# Side-chain replacements in a minibinder against a phage baseplate protein

The target was a phage baseplate protein, or possibly one domain of it.

Target sequence: MIGVDRNSGATVDDWLQFVQRATRALTTPLGTRQKRPLYGSRIPELLGQNLGDDLLLLAQSHAAQAFYNPANGIGDFAPQVIVASRQDAGLLLRFAGTWKNRQQTFEVVT

Starting binder sequence: MFILELLPEPQPPRVEIDEDGNIVVTHGNVRARYPGLRDPERLRRIIDRLEEYARSGRRSRILELVIEALRAAYEFLRRR

This is the structural model for those sequences.
Amino acid sequence: MIGVDRNSGATVDDWLQFVQRATRALTTPLGTRQKRPLYGSRIPELLGQNLGDDLLLLAQSHAAQAFYNPANGIGDFAPQVIVASRQDAGLLLRFAGTWKNRQQTFEVVT
Amino acid sequence: MFILELLPEPQPPRVEIDEDGNIVVTHGNVRARYPGLRDPERLRRIIDRLEEYARSGRRSRILELVIEALRAAYEFLRRR
Repeated sequence: MIGVDRNSGATVDDWLQFVQRATRALTTPLGTRQKRPLYGSRIPELLGQNLGDDLLLLAQSHAAQAFYNPANGIGDFAPQVIVASRQDAGLLLRFAGTWKNRQQTFEVVT
Repeated sequence: MFILELLPEPQPPRVEIDEDGNIVVTHGNVRARYPGLRDPERLRRIIDRLEEYARSGRRSRILELVIEALRAAYEFLRRR
């Protein structure tokens, strides 16, 4: 329990809400929100390109940078490991790190 | 599968090849495992593309560290 004053189920809902926030930030192109022009990541710029291993390296770099971008509001997670691989026609990114002093893992498919 | 580890403290630079033939590079605050990047000419092409990408205004500190790590791996492979 993270010490949040919640009714039943709040800690599980808070983590799921974080995963949704992180997924949205990682999959939103930078500069597409008029009121939040710094919100998002450069990962969408990579999609649809036929880049080999460069794609995975860029995706990892962009994902890490997105967590350091305060406009994204996902700094409550501190990434430690980022795994990138191709999955179907897109990218699978798996993150391991610390969220509110707990070790957590989640995935984003693009 | 590409694995990037973000380290809390900078580490001494190191390049090695694991039992599966993956390059493992430690450079500053990153440790990276890059499968299949053992050909120095292919690695050089990847470095050139990443540097061009970075020069187009898409620079970041993590991308620079990754490029530096790949350069260290390139020098390691070129000598062999």

All structures and effects on binding described here were computed, and none was measured.

## The second helix and its neighbors

Step 1 put glutamate in place of Leu65, a residue in the binder's second helix with no steady target contact. Predicted binding was stronger, and this became the working design. Glu65 made no steady contact either, so the interface did not explain the gain.

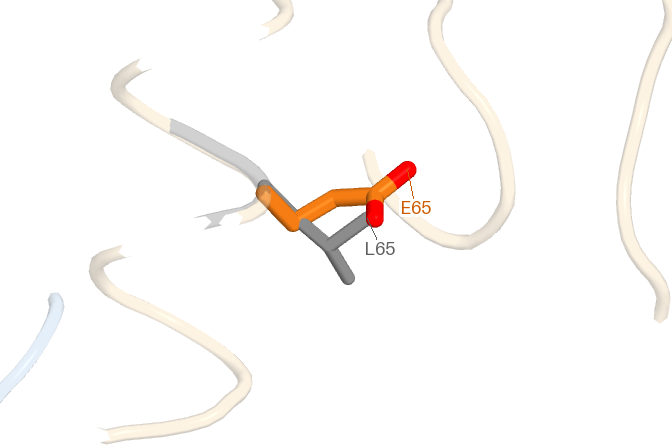
Glutamate in place of Leu65, with the old side chain gray and the new one orange; target residues, blue in these close-ups, are too distant to appear here. In every panel, a dashed line is a polar contact in that particular model; the text goes by what most predictions agree on, which may be fewer bonds.

Step 2 tried asparagine in place of Ile62, which lay in the same helix against the target's Ser61, Ala64 and Tyr68. Predicted affinity fell, and isoleucine stayed. Asn62 hydrogen-bonded to target Ser61 and touched Ala64 and Gln65, but no longer reached Tyr68. The new polar contact probably could not repay the lost hydrophobic packing.

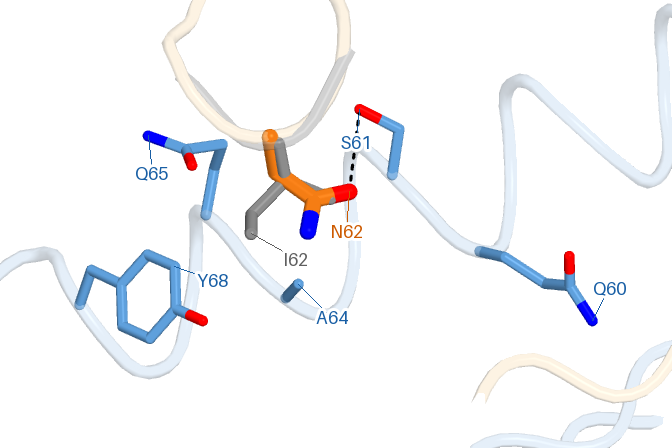
Asparagine in place of Ile62, beside target Ser61, Ala64, Gln65 and Tyr68.

Step 3 placed phenylalanine at Tyr53 in the binder's first helix. The tyrosine had touched target Leu46, Leu58 and His62, and hydrogen-bonded to His62. The variant was inferior by the score and was dropped. Phe53 rested against target Arg42, Leu58 and His62, while binder Arg58 lost its salt bridge to target Glu45. A ring left beside polar groups without its hydroxyl may have been a poor match.

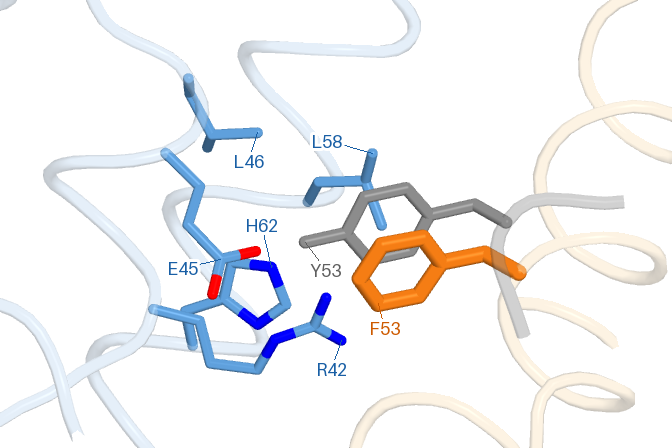
Phenylalanine in place of Tyr53, among target Arg42, Glu45, Leu46, Leu58 and His62.

## The N-terminal strand and the sheet behind it

Step 4 combined glutamine in place of Phe2, tyrosine in place of Ile3 and alanine in place of Glu5. Phe2 had packed against target Asp53, Leu56 and Leu57, with backbone hydrogen bonds to Gln60 and Ala84. Ile3 had rested on target Val83, and Glu5 had grazed Gln80 and Val81.

Predicted binding was far weaker, and the set was discarded. The binder shifted: Gln2 and Tyr3 only brushed target Leu38, Tyr3 also grazed Pro70, and Ala5 had no steady partner. Binder Leu4 lost its backbone pairing with target Ile82. Disrupted strand pairing was a likely cause, though no single replacement could be blamed.

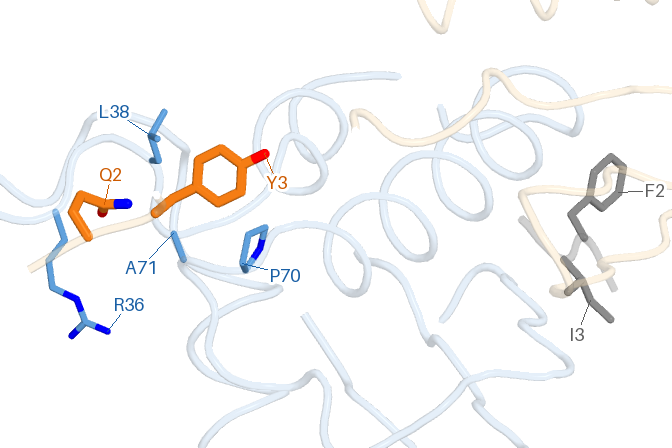
Glutamine in place of Phe2 and tyrosine in place of Ile3, with the old binder laid onto the new pose near target Leu38 and Pro70.

Step 5 tested only glutamate in place of Phe2, the ring lying on target Asp53, Leu56 and Leu57. This was predicted to be very harmful and was not kept. Glu2 retained both backbone hydrogen bonds and still touched the two leucines. The problem was therefore probably the side chain, a carboxylate set against a hydrophobic patch near the acidic target Asp53.

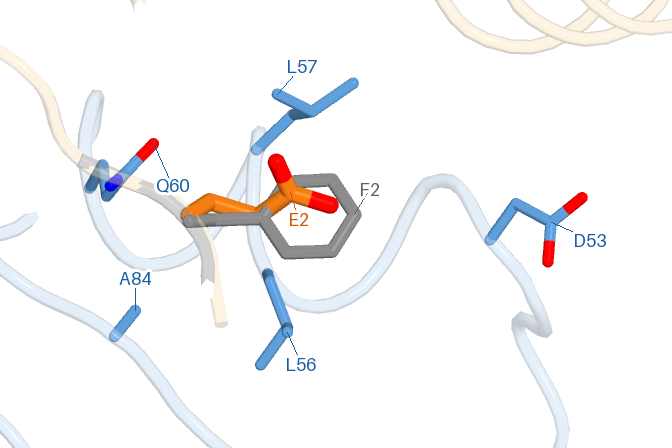
Glutamate in place of Phe2, near target Asp53, Leu56, Leu57 and Gln60.

Step 6 introduced leucine in place of Val15 and glycine in place of His27, in the binder's second and third strands, plus methionine in place of Ala73 in its second helix. None of the old residues had steady target contacts. Predicted affinity rose, and all three entered the working design. The new residues also stayed off the target, but binder Leu70 now reached target Leu57. Altered packing within the binder may have helped, although the individual contributions were unknown.

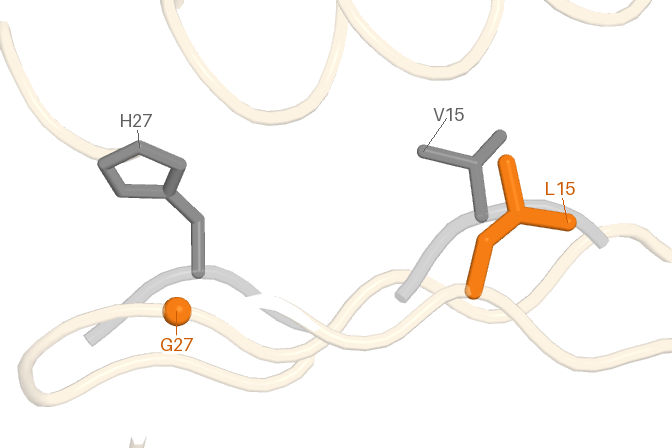
Leucine in place of Val15 and glycine in place of His27, with no target residue near enough to draw.

## Across the strand and helix contacts

Step 7 brought phenylalanine in place of Leu4, serine in place of Arg42 and tyrosine in place of Ile62. Leu4 had packed on target Gln60 and paired its backbone with Ile82. Binder Arg42 had formed a salt bridge with target Asp53, and Ile62 had touched target Ser61, Ala64 and Tyr68.

The result was far inferior by the score and was set aside. No reliable binding arrangement emerged, so new contacts could not be read. Crowding by the two rings or loss of the salt bridge could each have contributed.

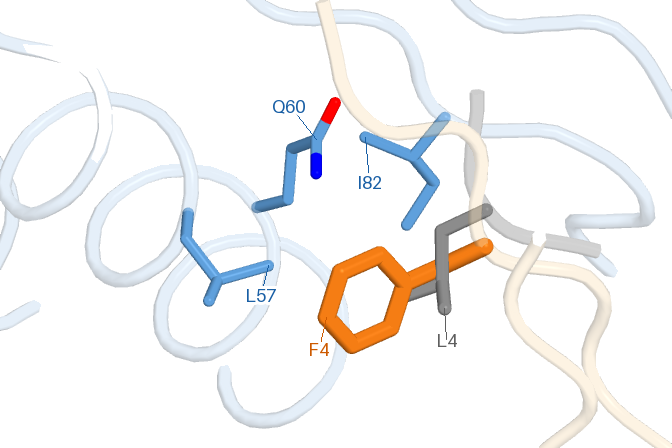
Phenylalanine in place of Leu4, with target Leu57, Gln60 and Ile82.

Step 8 used phenylalanine in place of Leu6, isoleucine in place of Tyr34 and methionine in place of Tyr53. Leu6, in the first strand, had touched target Ala64, Pro79 and Ile82 and paired its backbone with Gln80. Tyr34, in a loop, had packed on target Leu57 and hydrogen-bonded to Gln60, while Tyr53 had contacted target Leu58 and His62.

Predicted affinity fell sharply, leaving the working design unchanged. The variant could not be placed on the target with confidence, and the three effects could not be separated.

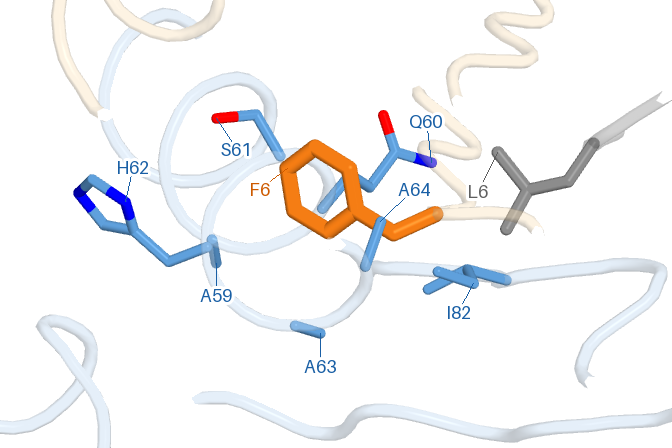
Phenylalanine in place of Leu6, with the variant laid onto the earlier pose near target Gln60, Ala64 and Ile82.

## The rim and the patch around target Leu57

Step 9 put serine in place of Arg61, a second-helix residue that only grazed target Gln65 and Tyr68. Predicted binding was much weaker, so arginine remained. Ser61 still brushed target Gln65, and so small a contact change did not explain so large a loss.

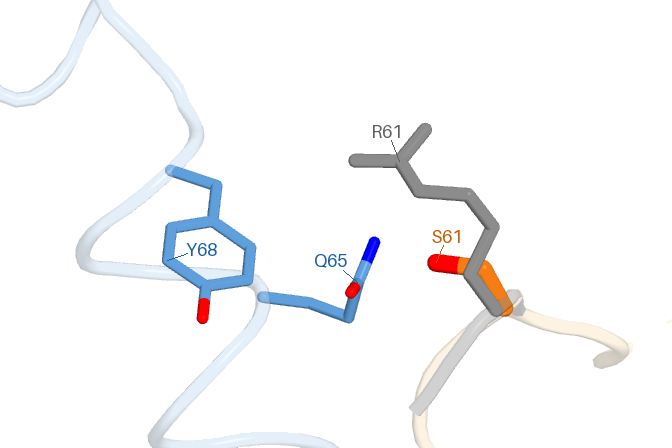
Serine in place of Arg61, near target Gln65 and Tyr68.

Step 10 tried arginine in place of Glu9, a loop residue without a steady target partner. The replacement was predicted to be harmless, but brought no clear gain and was not adopted. Arg9 also made no steady contact, which probably explained why reversing the charge mattered little.

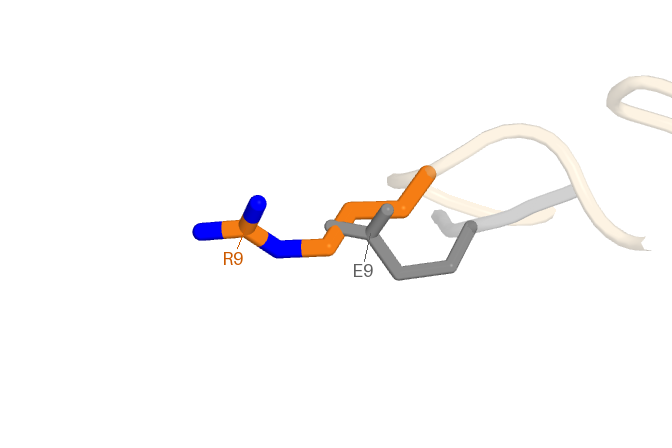
Arginine in place of Glu9, with no target residue close enough to show.

Step 11 introduced leucine in place of Ala32, which sat in the binder's fourth strand with no steady target contact. The variant was superior by the score and became the working design. Leu32 only just reached target Leu57. Binder Tyr34 left that leucine to pack against and hydrogen-bond with target Asp53, and binder Tyr53 gained a hydrogen bond to target Glu45. The added bulk may have helped by repositioning nearby side chains.

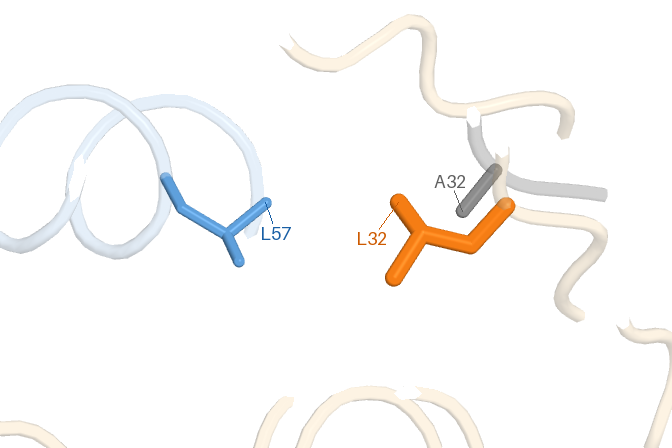
Leucine in place of Ala32, beside target Leu57.

Step 12 returned, in this new background, to phenylalanine in place of Leu6, isoleucine in place of Tyr34 and methionine in place of Tyr53. Leu6 had been contacting target Ala64, Pro79 and Gln80, Tyr34 target Asp53, and Tyr53 target Glu45, Leu58 and His62. The combination was predicted to be very harmful and was rejected. Again there was no trustworthy model of the complex, so Leu32 had not rescued it.

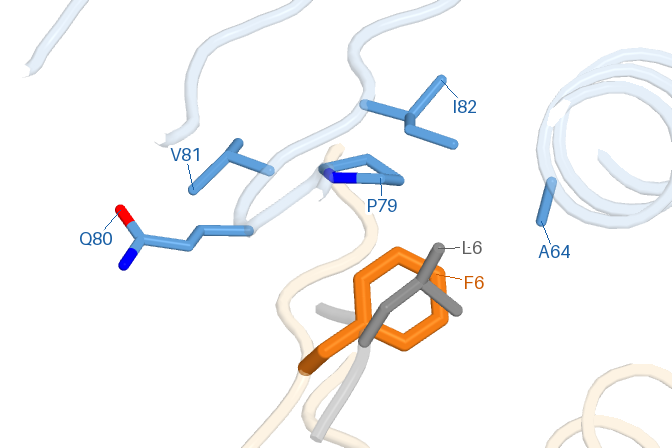
Phenylalanine in place of Leu6, near target Ala64, Pro79, Gln80 and Ile82.

Step 13 tested tyrosine in place of Leu70, which reached from the second helix to target Leu57. Predicted affinity fell steeply, and leucine was retained. Tyr70 still touched that leucine, but binder Tyr34 lost its contacts with target Asp53, and binder Ser60 lost a hydrogen bond to target Gln65. The larger, more polar side chain probably disturbed the surrounding fit.

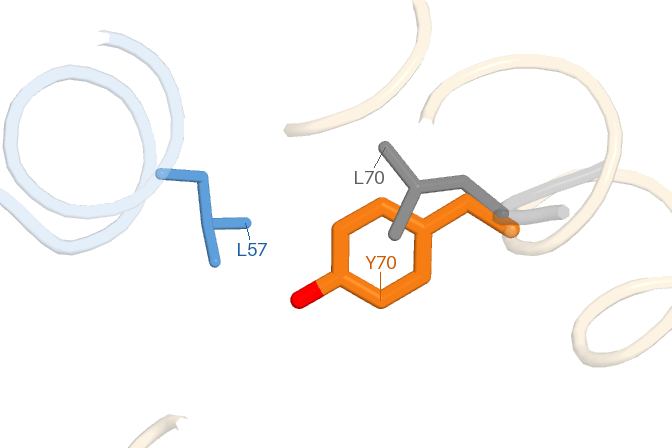
Tyrosine in place of Leu70, next to target Leu57.

## The first helix and first strand

Step 14 put asparagine in place of Arg49, a first-helix residue that packed against target Asp54 and formed a salt bridge with it. Predicted binding was about as strong as before, and the working design kept arginine. Asn49 still touched the aspartate and hydrogen-bonded to it, suggesting that a neutral polar partner was sufficient.

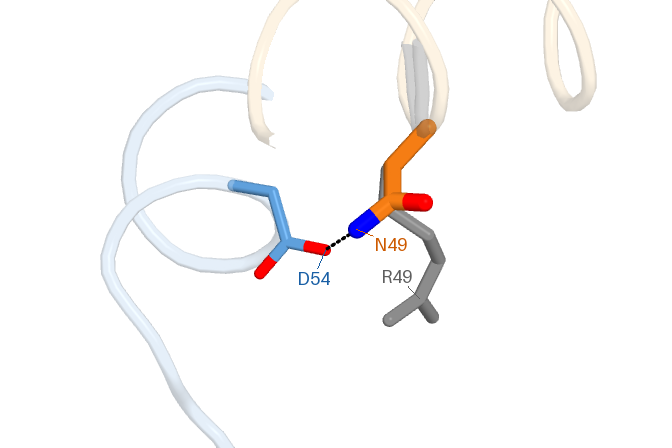
Asparagine in place of Arg49, facing target Asp54.

Step 15 tried threonine in place of Leu4, which lay against target Gln60 and paired its backbone with Ile82. Predicted binding was weaker, and the replacement was dropped. Thr4 preserved the pairing and hydrogen-bonded to target Gln60, but the backbone of binder Phe2 lost its bond to that glutamine. Binder Tyr53 and Ser60 also lost hydrogen bonds, to target Glu45 and Gln65 respectively. Leucine's packing was apparently worth more than the new polar contact.

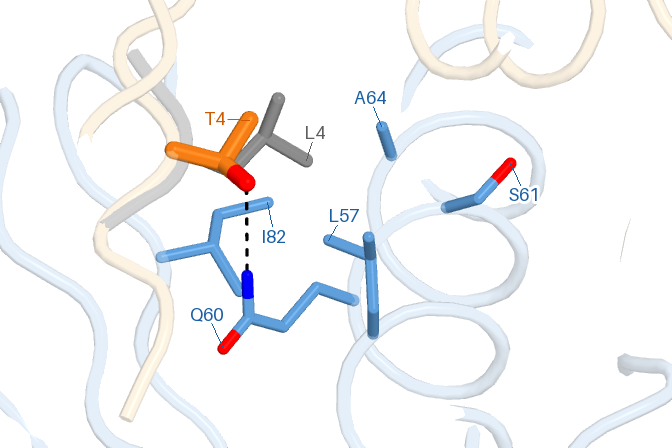
Threonine in place of Leu4, near target Leu57, Gln60 and Ile82.

Step 16 isolated methionine in place of Tyr53, whose ring touched target Leu58 and His62 and whose hydroxyl bonded to Glu45 and His62. It was predicted to be harmless, with no clear benefit, and was not carried forward. Met53 packed against target Leu55 and Leu58, perhaps compensating for the lost hydrogen bonds. The losses in steps 8 and 12 thus probably depended on Phe6, Ile34 or the combination.

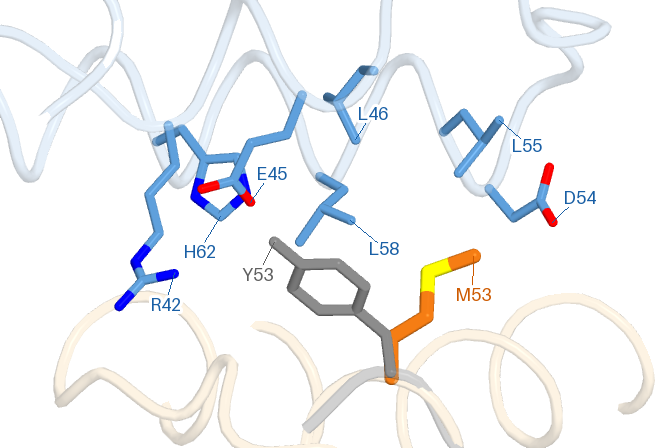
Methionine in place of Tyr53, among target Glu45, Leu55, Leu58 and His62.

Step 17 put arginine in place of the same Tyr53, with its contacts to target Glu45, Leu58 and His62. The variant was level by the score, so tyrosine stayed. Arg53 lay along target Leu55 and Leu58 and hydrogen-bonded to Gln49, while binder Arg49 lost its salt bridge to target Asp54. Flexible side chains seemed able to find alternative packing that phenylalanine had not, though phenylalanine was tested in an earlier background.

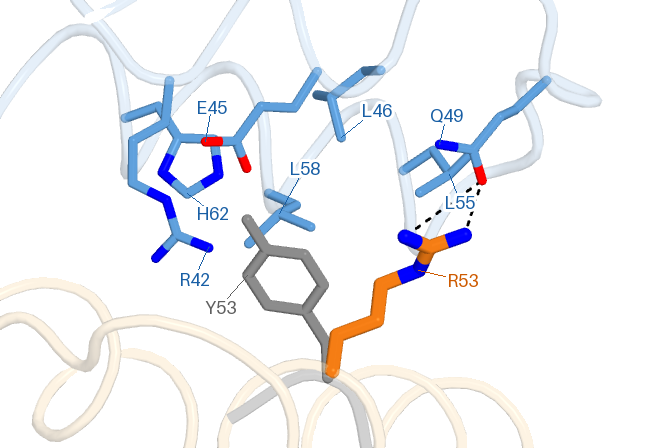
Arginine in place of Tyr53, near target Gln49, Leu55, Leu58 and His62.

## The resulting interface

The best design came from step 11 and carried Leu15, Gly27, Leu32, Glu65 and Met73. Its predicted binding was far stronger than that of the starting binder, and its interface was modelled with confidence.

Final binder sequence: MFILELLPEPQPPRLEIDEDGNIVVTGGNVRLRYPGLRDPERLRRIIDRLEEYARSGRRSRILEEVIEALRAMYEFLRRR

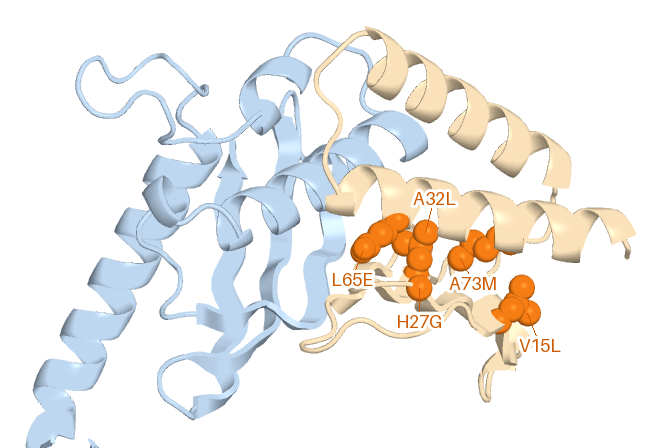
The whole final complex, with the target pale blue, the binder pale orange and the side chains that differ from the start as orange spheres.

The predictions favored an N-terminal binder strand paired with the target's backbone at Gln80 and Ile82, supported by hydrophobic side chains at binder positions 2, 4 and 6. They also favored covering target Leu57 and Leu58 with nonpolar residues, including binder Leu50, Leu63, Val66 and Leu70, and placing Ile62 against target Ala64 and Tyr68.

Target Asp53 and Asp54 were met by binder Tyr34, Arg42 and Arg49, although asparagine served about as well at position 49. Binder position 53 accepted tyrosine, methionine or arginine against target Leu58, and Arg61 was preferred to serine for reasons the contacts did not reveal.

The replacements to avoid, by these predictions, were an acid at binder position 2, small polar residues at 4 or 62, phenylalanine at 53 and tyrosine at 70. The gains came from keeping the main contact residues and changing positions beside or behind them.